The target is an ACT domain-containing protein from a Rhodospirillaceae bacterium.

Target sequence: MSADFHRPQPSSGHNKPTTYDFVVYAEATPDVMPRVLDQFAKRSLVSTRWYSASVDGFAPQLQIDVRVSGVDEHQACHIARCLERLVHVQEVATARG

Starting nanobody, numbered sequentially along the chain: QVQLVEYGGGSVQAGGYLRLSCVASGSIYSIFWMGWYRQAPGKERELVASIIGHRRPEYADSVKGRFTISRDNAKNTVYLQMNSLKPEDTAVYYCAARLMGESSPLYWGQGTQVTVSS

This is the structural model for those sequences.
Amino acid sequence: MSADFHRPQPSSGHNKPTTYDFVVYAEATPDVMPRVLDQFAKRSLVSTRWYSASVDGFAPQLQIDVRVSGVDEHQACHIARCLERLVHVQEVATARG
Amino acid sequence: QVQLVEYGGGSVQAGGYLRLSCVASGSIYSIFWMGWYRQAPGKERELVASIIGHRRPEYADSVKGRFTISRDNAKNTVYLQMNSLKPEDTAVYYCAARLMGESSPLYWGQGTQVTVSS
Repeated sequence: MSADFHRPQPSSGHNKPTTYDFVVYAEATPDVMPRVLDQFAKRSLVSTRWYSASVDGFAPQLQIDVRVSGVDEHQACHIARCLERLVHVQEVATARG
Repeated sequence: QVQLVEYGGGSVQAGGYLRLSCVASGSIYSIFWMGWYRQAPGKERELVASIIGHRRPEYADSVKGRFTISRDNAKNTVYLQMNSLKPEDTAVYYCAARLMGESSPLYWGQGTQVTVSS
């Protein structure tokens, strides 16, 4: 608190940014990336990071990482369930950032 | 960091069974993908079995119906049950994992020897 000369110090635990990482494992098809990204775009969520890469597997697979801020746990779980239902999506996990 | 330690290797006669386990440390975040590789002397390391989350196990054709991968998230452990073992299964078996939310290379265990004799 004494280190912040010009602003009041917020409560530490309650003011942490609500950031979630979504990790999507999917078959490597041309349409899976647009479908995954649409789940965030249609909710007016702007990701702060996108990443995808081929991953080890017996068939061509992608790992698709999406980081978003401004979602709570209930919304993150809902988005994860919607992602799990997409064609070619094999599994989804979430982690709070 | 993640550390992986394999257990359960050994010598067995053809037709026998072994169960490998791989214990992960680093439980403060989820390890989402885990797999078993094997490497026989003079050969390239090959993927044998993998698991994503709690479902969708996948297997190399050479082990389908004989090997089963499973996962216990409470113990951060993945298992490989190897039944109907053949001399061709002789190899060093390695556990591998990929962390959720990162693009880093796979984490590897040190390996455990499996020897199947006729």

All structures and binding outcomes here were computed from models of the complex, not measured.

## Design 1: Positions 50, 52 and 53

Ser50→Trp, Ile52→Lys and Gly53→Arg, all in the binder's CDR2, were computed to be unfavorable. Neither this design nor the starting nanobody had a reliable pose, so contacts could not explain why. The starting sequence remained the reference, the best design so far.

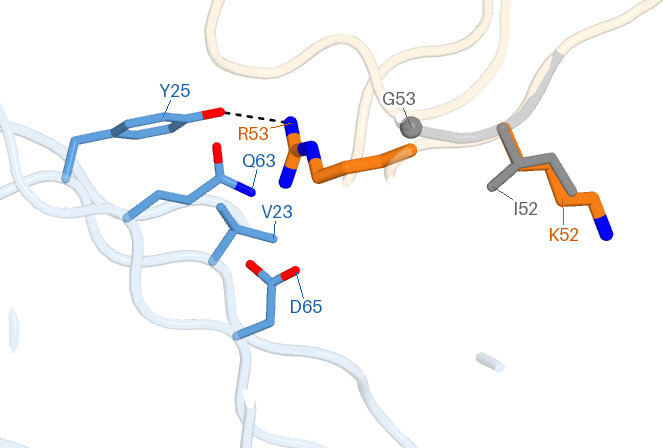
Gly53→Arg and Ile52→Lys near target Val23, Tyr25, Gln63 and Asp65, with the old binder overlaid on the new pose (old side chains gray, new orange, target blue). Dashes in these pictures mark polar contacts in a single prediction; the description keeps to bonds found in a majority of the models.

## Design 2: Positions 32, 52 and 53

With Phe32→Tyr in CDR1 and Ile52→Val and Gly53→Asp in CDR2, the modelled interaction got weaker. The binder's placement was still uncertain, and the changes were dropped.

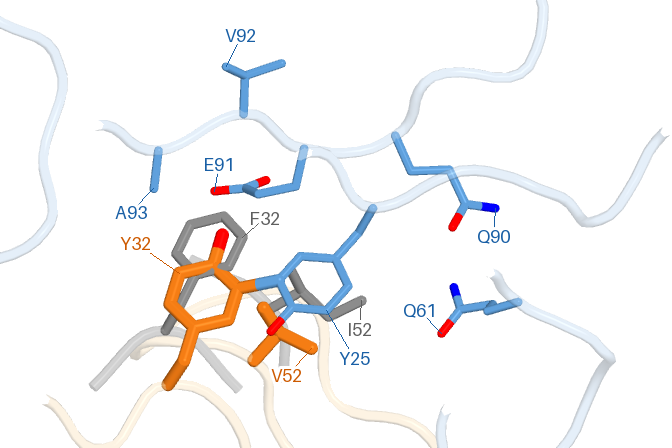
Phe32→Tyr and Ile52→Val near target Tyr25, Glu91 and Ala93.

## Design 3: Positions 52 and 98

Ile52→Leu, paired with Arg98→Leu in CDR3, was predicted to be deleterious. Reshaping one hydrophobic side chain and removing a charge yielded no dependable pose, and the reference stood.

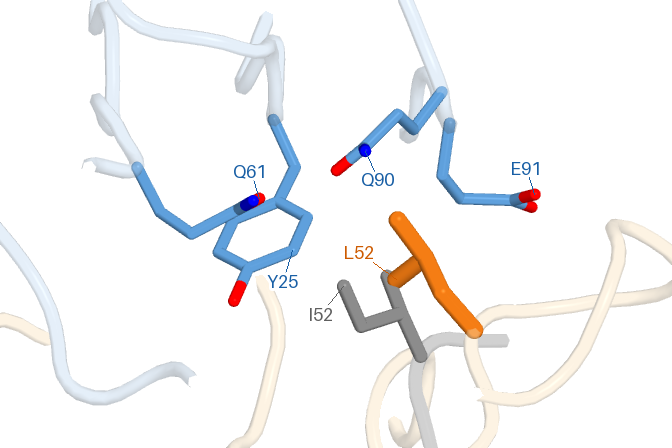
Ile52→Leu near target Tyr25, Gln61, Gln90 and Glu91.

## Design 4: Positions 50, 52 and 55

Ser50→Trp, Ile52→Arg and Arg55→Lys gave what was expected to be a weaker binder. Like design 1, it put a bulky ring and extra positive charge into CDR2, found no convincing fit and was set aside.

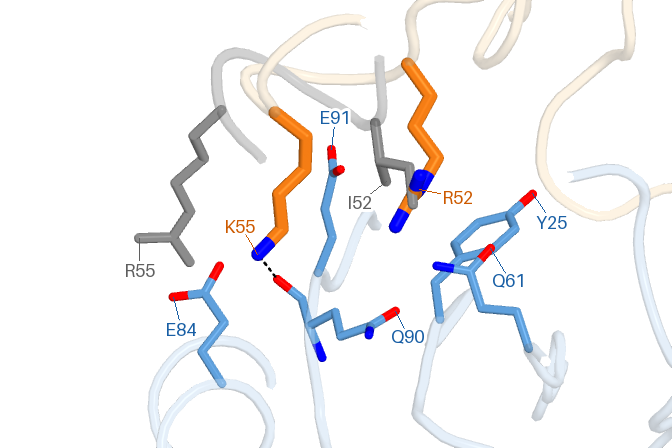
Ile52→Arg and Arg55→Lys near target Tyr25, Glu84 and Glu91.

## Design 5: Positions 30, 53 and 103

With Ser30→Arg, Gly53→Thr and Ser103→Pro, one in each CDR, the modelled interface improved. A credible pose appeared for the first time. The binder's Arg30 formed a salt bridge with target Asp21, Pro103 rested against target Tyr51, and Thr53 grazed target Met1 and Glu91.

A charge pair and a rigid proline ring against an aromatic side chain could both help anchor the binder, though their contributions could not be separated. This became the reference.

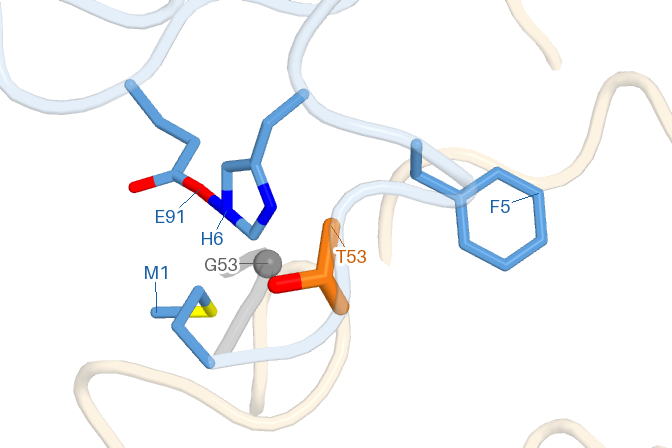
Gly53→Thr near target Met1, Phe5, His6 and Glu91.

## Design 6: Positions 29 and 32

The CDR1 changes Tyr29→Ser and Phe32→Trp were predicted to be beneficial. Binder Tyr29 had only brushed target Phe5, and serine made no lasting contact. Binder Phe32 had lain against Val23, Tyr25, Glu91 and Ala93 on the target's strands. Tryptophan kept the first two and reached Gln63 in place of the others.

The larger ring may cover this partly hydrophobic patch better, although losing the tyrosine could also have helped. Both changes were kept.

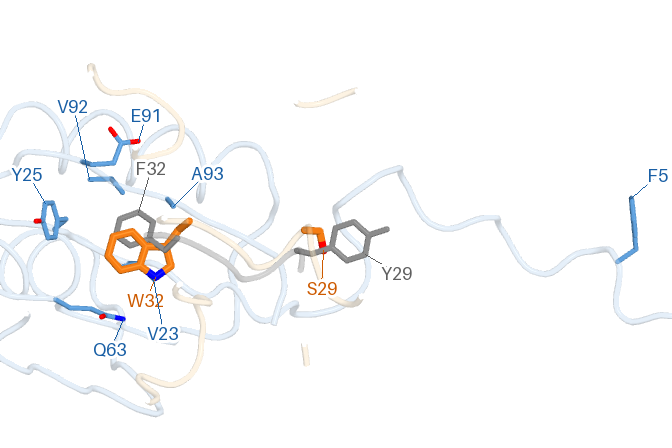
Phe32→Trp and Tyr29→Ser with target Phe5, Val23, Tyr25 and Gln63.

## Design 7: Position 56

Arg56→Tyr, a lone change in CDR2, made the modelled interaction stronger. The arginine had no consistent partner, whereas the tyrosine leaned on target Tyr25 and Gln90 and hydrogen-bonded to Gln90. Nearby, binder Arg55 gained a salt bridge with target Glu84, and binder Glu58 a hydrogen bond to target Tyr25.

Tyrosine probably suits this spot because it offers both a flat surface and a polar group. It joined the reference.

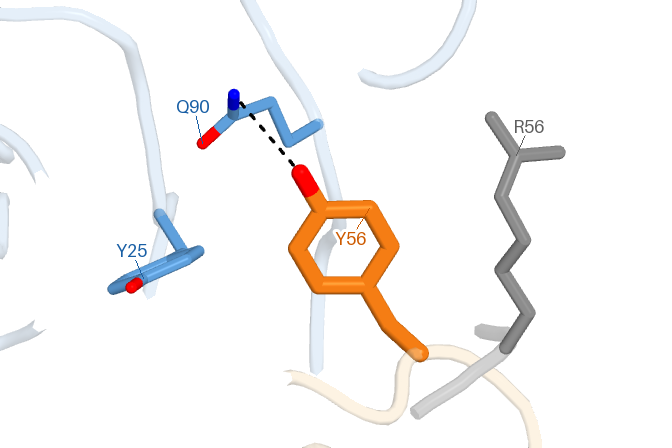
Arg56→Tyr beside target Tyr25 and Gln90.

## Design 8: Positions 58, 100 and 104

Together, Glu58→Gln, Met100→Ile and Ser104→Gly were predicted to be neutral. Binder Gln58 still touched target Phe58 but lost the hydrogen bond to target Tyr25. In CDR3, Ile100 kept methionine's contacts with target Ala93, Thr94 and Ala95 while trading Val23 for Asp21. Position 104 stayed unengaged.

Binder Pro103 gained contact with target Asp65, but binder Gly101 lost its backbone hydrogen bond to that residue, and Arg55 its salt bridge to target Glu84. Gains and losses may have cancelled, and the reference remained design 7.

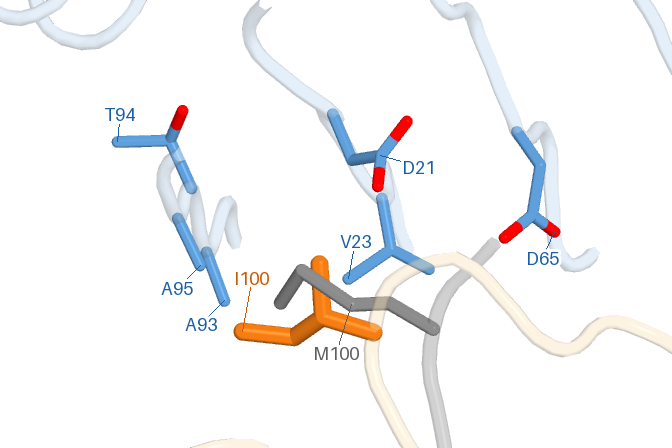
Met100→Ile among target Asp21, Val23, Ala93, Thr94 and Ala95.

## Design 9: Positions 32, 100 and 104

After Trp32→Tyr, Met100→Val and Ser104→Gly, the modelled interface deteriorated sharply. No reliable pose survived. Binder Trp32 and Met100 had both covered target Val23, so shrinking them together may have left too little hydrophobic contact. The design was discarded.

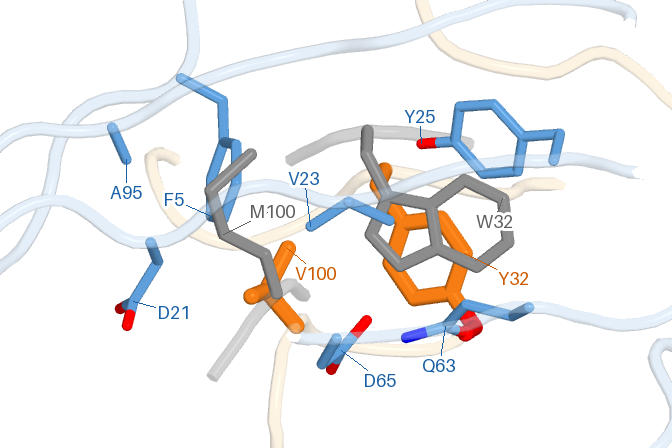
Met100→Val and Trp32→Tyr near target Val23, Tyr25, Gln63 and Ala95.

## Design 10: Positions 52, 58 and 100

Ile52→Val, Glu58→Ser and Met100→Ile were computed to be favorable. Binder Val52 retained contact with target Tyr25 and Glu91. Ser58 and Ile100 behaved much as the replacements in design 8 had, keeping target Phe58 and the Ala93–Ala95 stretch, respectively.

Two framework residues joined in: binder Tyr37 hydrogen-bonded to target Asp56, and Leu47 settled against it. A small, uncharged residue at binder position 58 may have let this acidic target loop approach. Binder Arg55 lost its salt bridges to target Glu84 and Glu91, and Gly101 its bond to target Asp65, yet this became the reference.

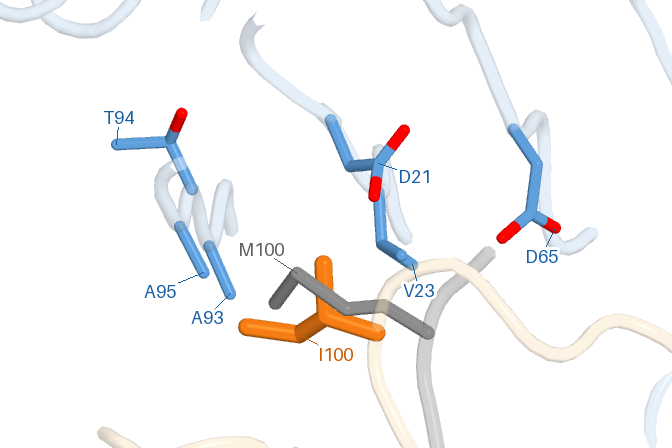
Met100→Ile near target Asp21, Asp65, Ala93, Thr94 and Ala95.

## Design 11: Positions 58, 98 and 101

Ser58→Lys, Arg98→Ile and Gly101→Leu produced what was expected to be a far weaker binder. The pose became uncertain. In the reference, binder Gly101 hydrogen-bonded through its backbone to target Arg49, an approach that leucine might obstruct. Lysine beside target Phe58 could also be responsible, as could losing Arg98's light contacts with target Val55, Asp56 and Gln63. None was kept.

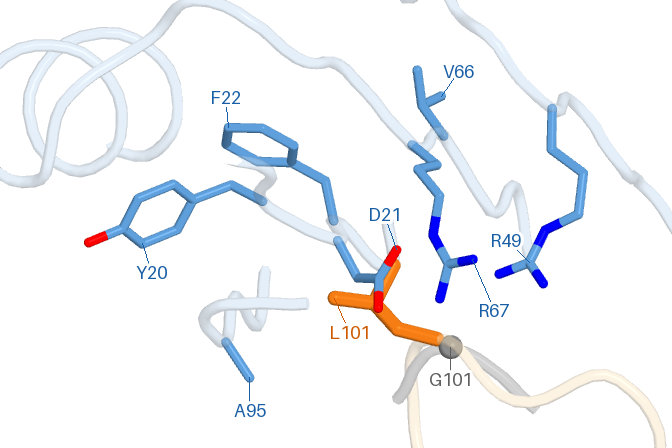
Gly101→Leu near target Asp21, Arg49 and Arg67, with the variant overlaid on the earlier pose.

## Design 12: Positions 30, 59 and 100

The combination of Arg30→Tyr, Tyr59→Leu and Ile100→Thr was predicted to be strongly deleterious. It left no trustworthy pose and was dropped. Binder Arg30, though close to the like-charged target Arg67, had paired with target Asp21 and hydrogen-bonded to the backbone of target Arg96. Tyrosine cannot form that salt bridge, and threonine offers less nonpolar surface than isoleucine. Binder Tyr59 had only skimmed target Phe58.

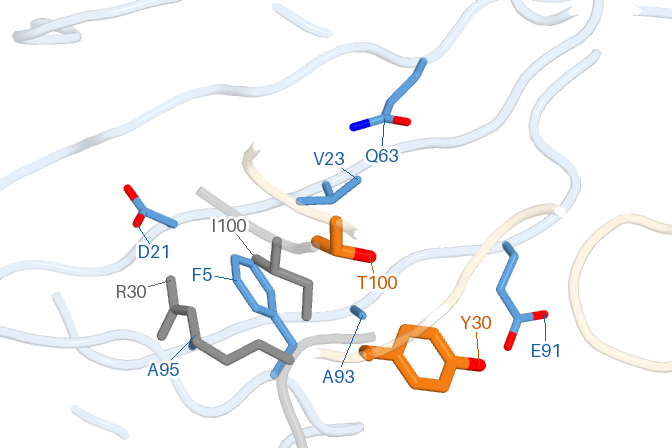
Ile100→Thr and Arg30→Tyr near target Asp21, Val23, Ala93 and Ala95.

## Design 13: Positions 30, 52 and 58

With Arg30→Leu, Val52→Tyr and Ser58→Ala, the modelled interaction got much weaker. Again the binder lost both Arg30 and a dependable pose, consistent with a role for the salt bridge to target Asp21. Tyrosine may also have been too large for Val52's place against target Tyr25 and Glu91. The reference was unchanged.

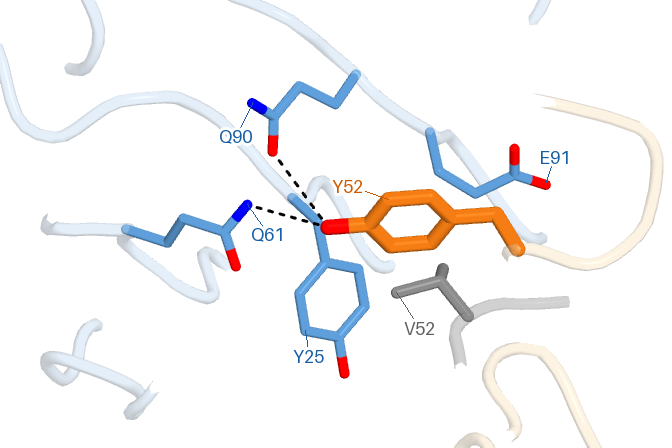
Val52→Tyr near target Tyr25, Gln61, Gln90 and Glu91.

## Design 14: Positions 32, 52 and 53

Trp32→Val, Val52→Ile and Thr53→Ser were computed to be highly unfavorable. Binder Val32 touched target Val23 and Tyr25 but not Gln63, and Ser53 lost threonine's hydrogen bond to target Glu91. Ile52 kept the same partners.

The pose shifted, restoring binder Gly101's bond to target Asp65 but breaking the framework contacts with target Asp56 and Ile100's contact with target Ala93. Smaller side chains at 32 and 53 plausibly loosened the fit, and the design was dropped.

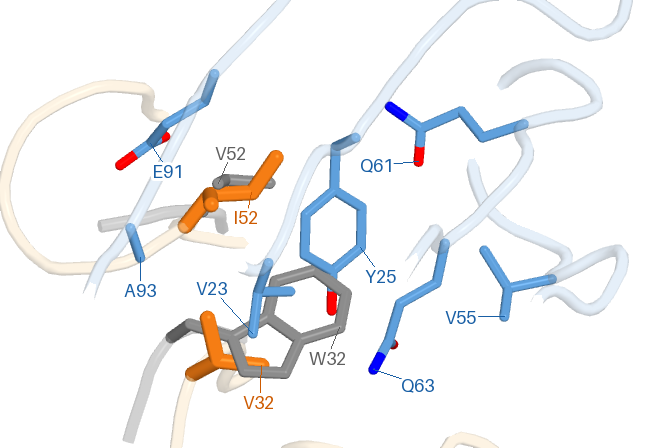
Trp32→Val and Val52→Ile near target Val23, Tyr25, Gln63 and Glu91.

## Design 15: Positions 28, 32 and 54

The modelled interface deteriorated markedly with Ile28→Val, Trp32→Tyr and His54→Asp. Binder position 28 had no regular contact before or after. Tyr32 kept tryptophan's partners, added target Ala93 and hydrogen-bonded to target Gln63. Asp54 gave up histidine's hydrogen bond and close contact with target Glu91, and the pose moved. The contacts alone did not identify the cause, and design 10 remained the reference.

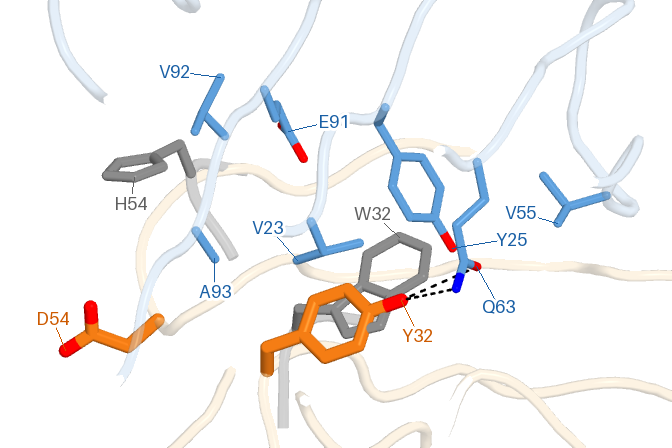
Trp32→Tyr and His54→Asp near target Val23, Tyr25, Gln63 and Glu91.

## Design 16: Positions 54, 104 and 105

His54→Asp, Ser104→Gly and Pro105→Tyr gave what was expected to be a stronger binder. Asp54 again made no lasting contact, but binder Arg55 regained its salt bridge with target Glu91, perhaps compensating for the histidine. Gly104 lightly touched target Tyr51, while position 105 remained unengaged, so any CDR3 benefit may have come through loop shape.

Since Asp54 was tolerated here, Trp32→Tyr became the likelier suspect in design 15. All three changes were kept.

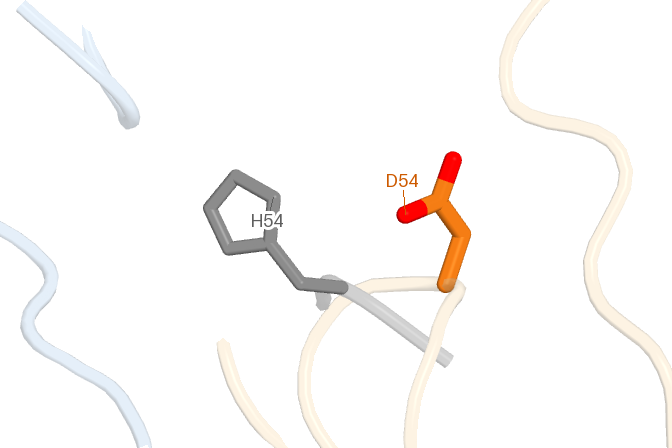
His54→Asp, with the old binder overlaid on the new pose and no target residue close enough to draw.

## The resulting nanobody

Design 16 was the best overall, with a confidently modelled interface and a predicted interaction far stronger than the starting nanobody's.

Final sequence: QVQLVEYGGGSVQAGGYLRLSCVASGSISRIWWMGWYRQAPGKERELVASIVTDRYPSYADSVKGRFTISRDNAKNTVYLQMNSLKPEDTAVYYCAARLIGEPGYLYWGQGTQVTVSS

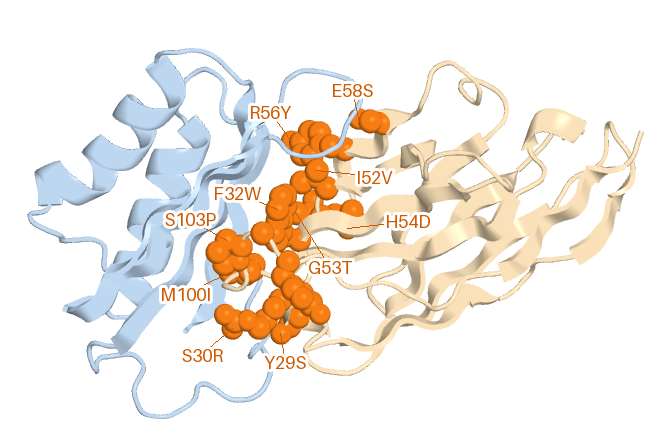
The final complex, with target pale blue, binder pale orange and side chains that differ from the start as orange spheres.

## What this target wants

The predictions favor hydrophobic cover across the target's strands: binder Trp32 over Val23, Tyr25 and Gln63, isoleucine or methionine at 100 along Ala93–Ala95, a compact Val52 against Tyr25, and Pro103 against Arg49, Tyr51 and Asp65.

They also favor polar partners around that patch: binder Arg30 for target Asp21, Thr53 and Arg55 for Glu91, and the backbone of Gly101 for Arg49. Tyr56, the only change tested alone, supplied a ring and a hydrogen bond at target Gln90. A small Ser58 accompanied contacts from framework Tyr37, Leu47 and Ala60 to the target's Asp56–Phe58 loop.

Designs fared worse in the models when they shrank Trp32, replaced Arg30, put valine or threonine at 100, or placed large side chains at 52 or 101. Each of these came with other changes, so they are combinations to be wary of rather than proven individual causes.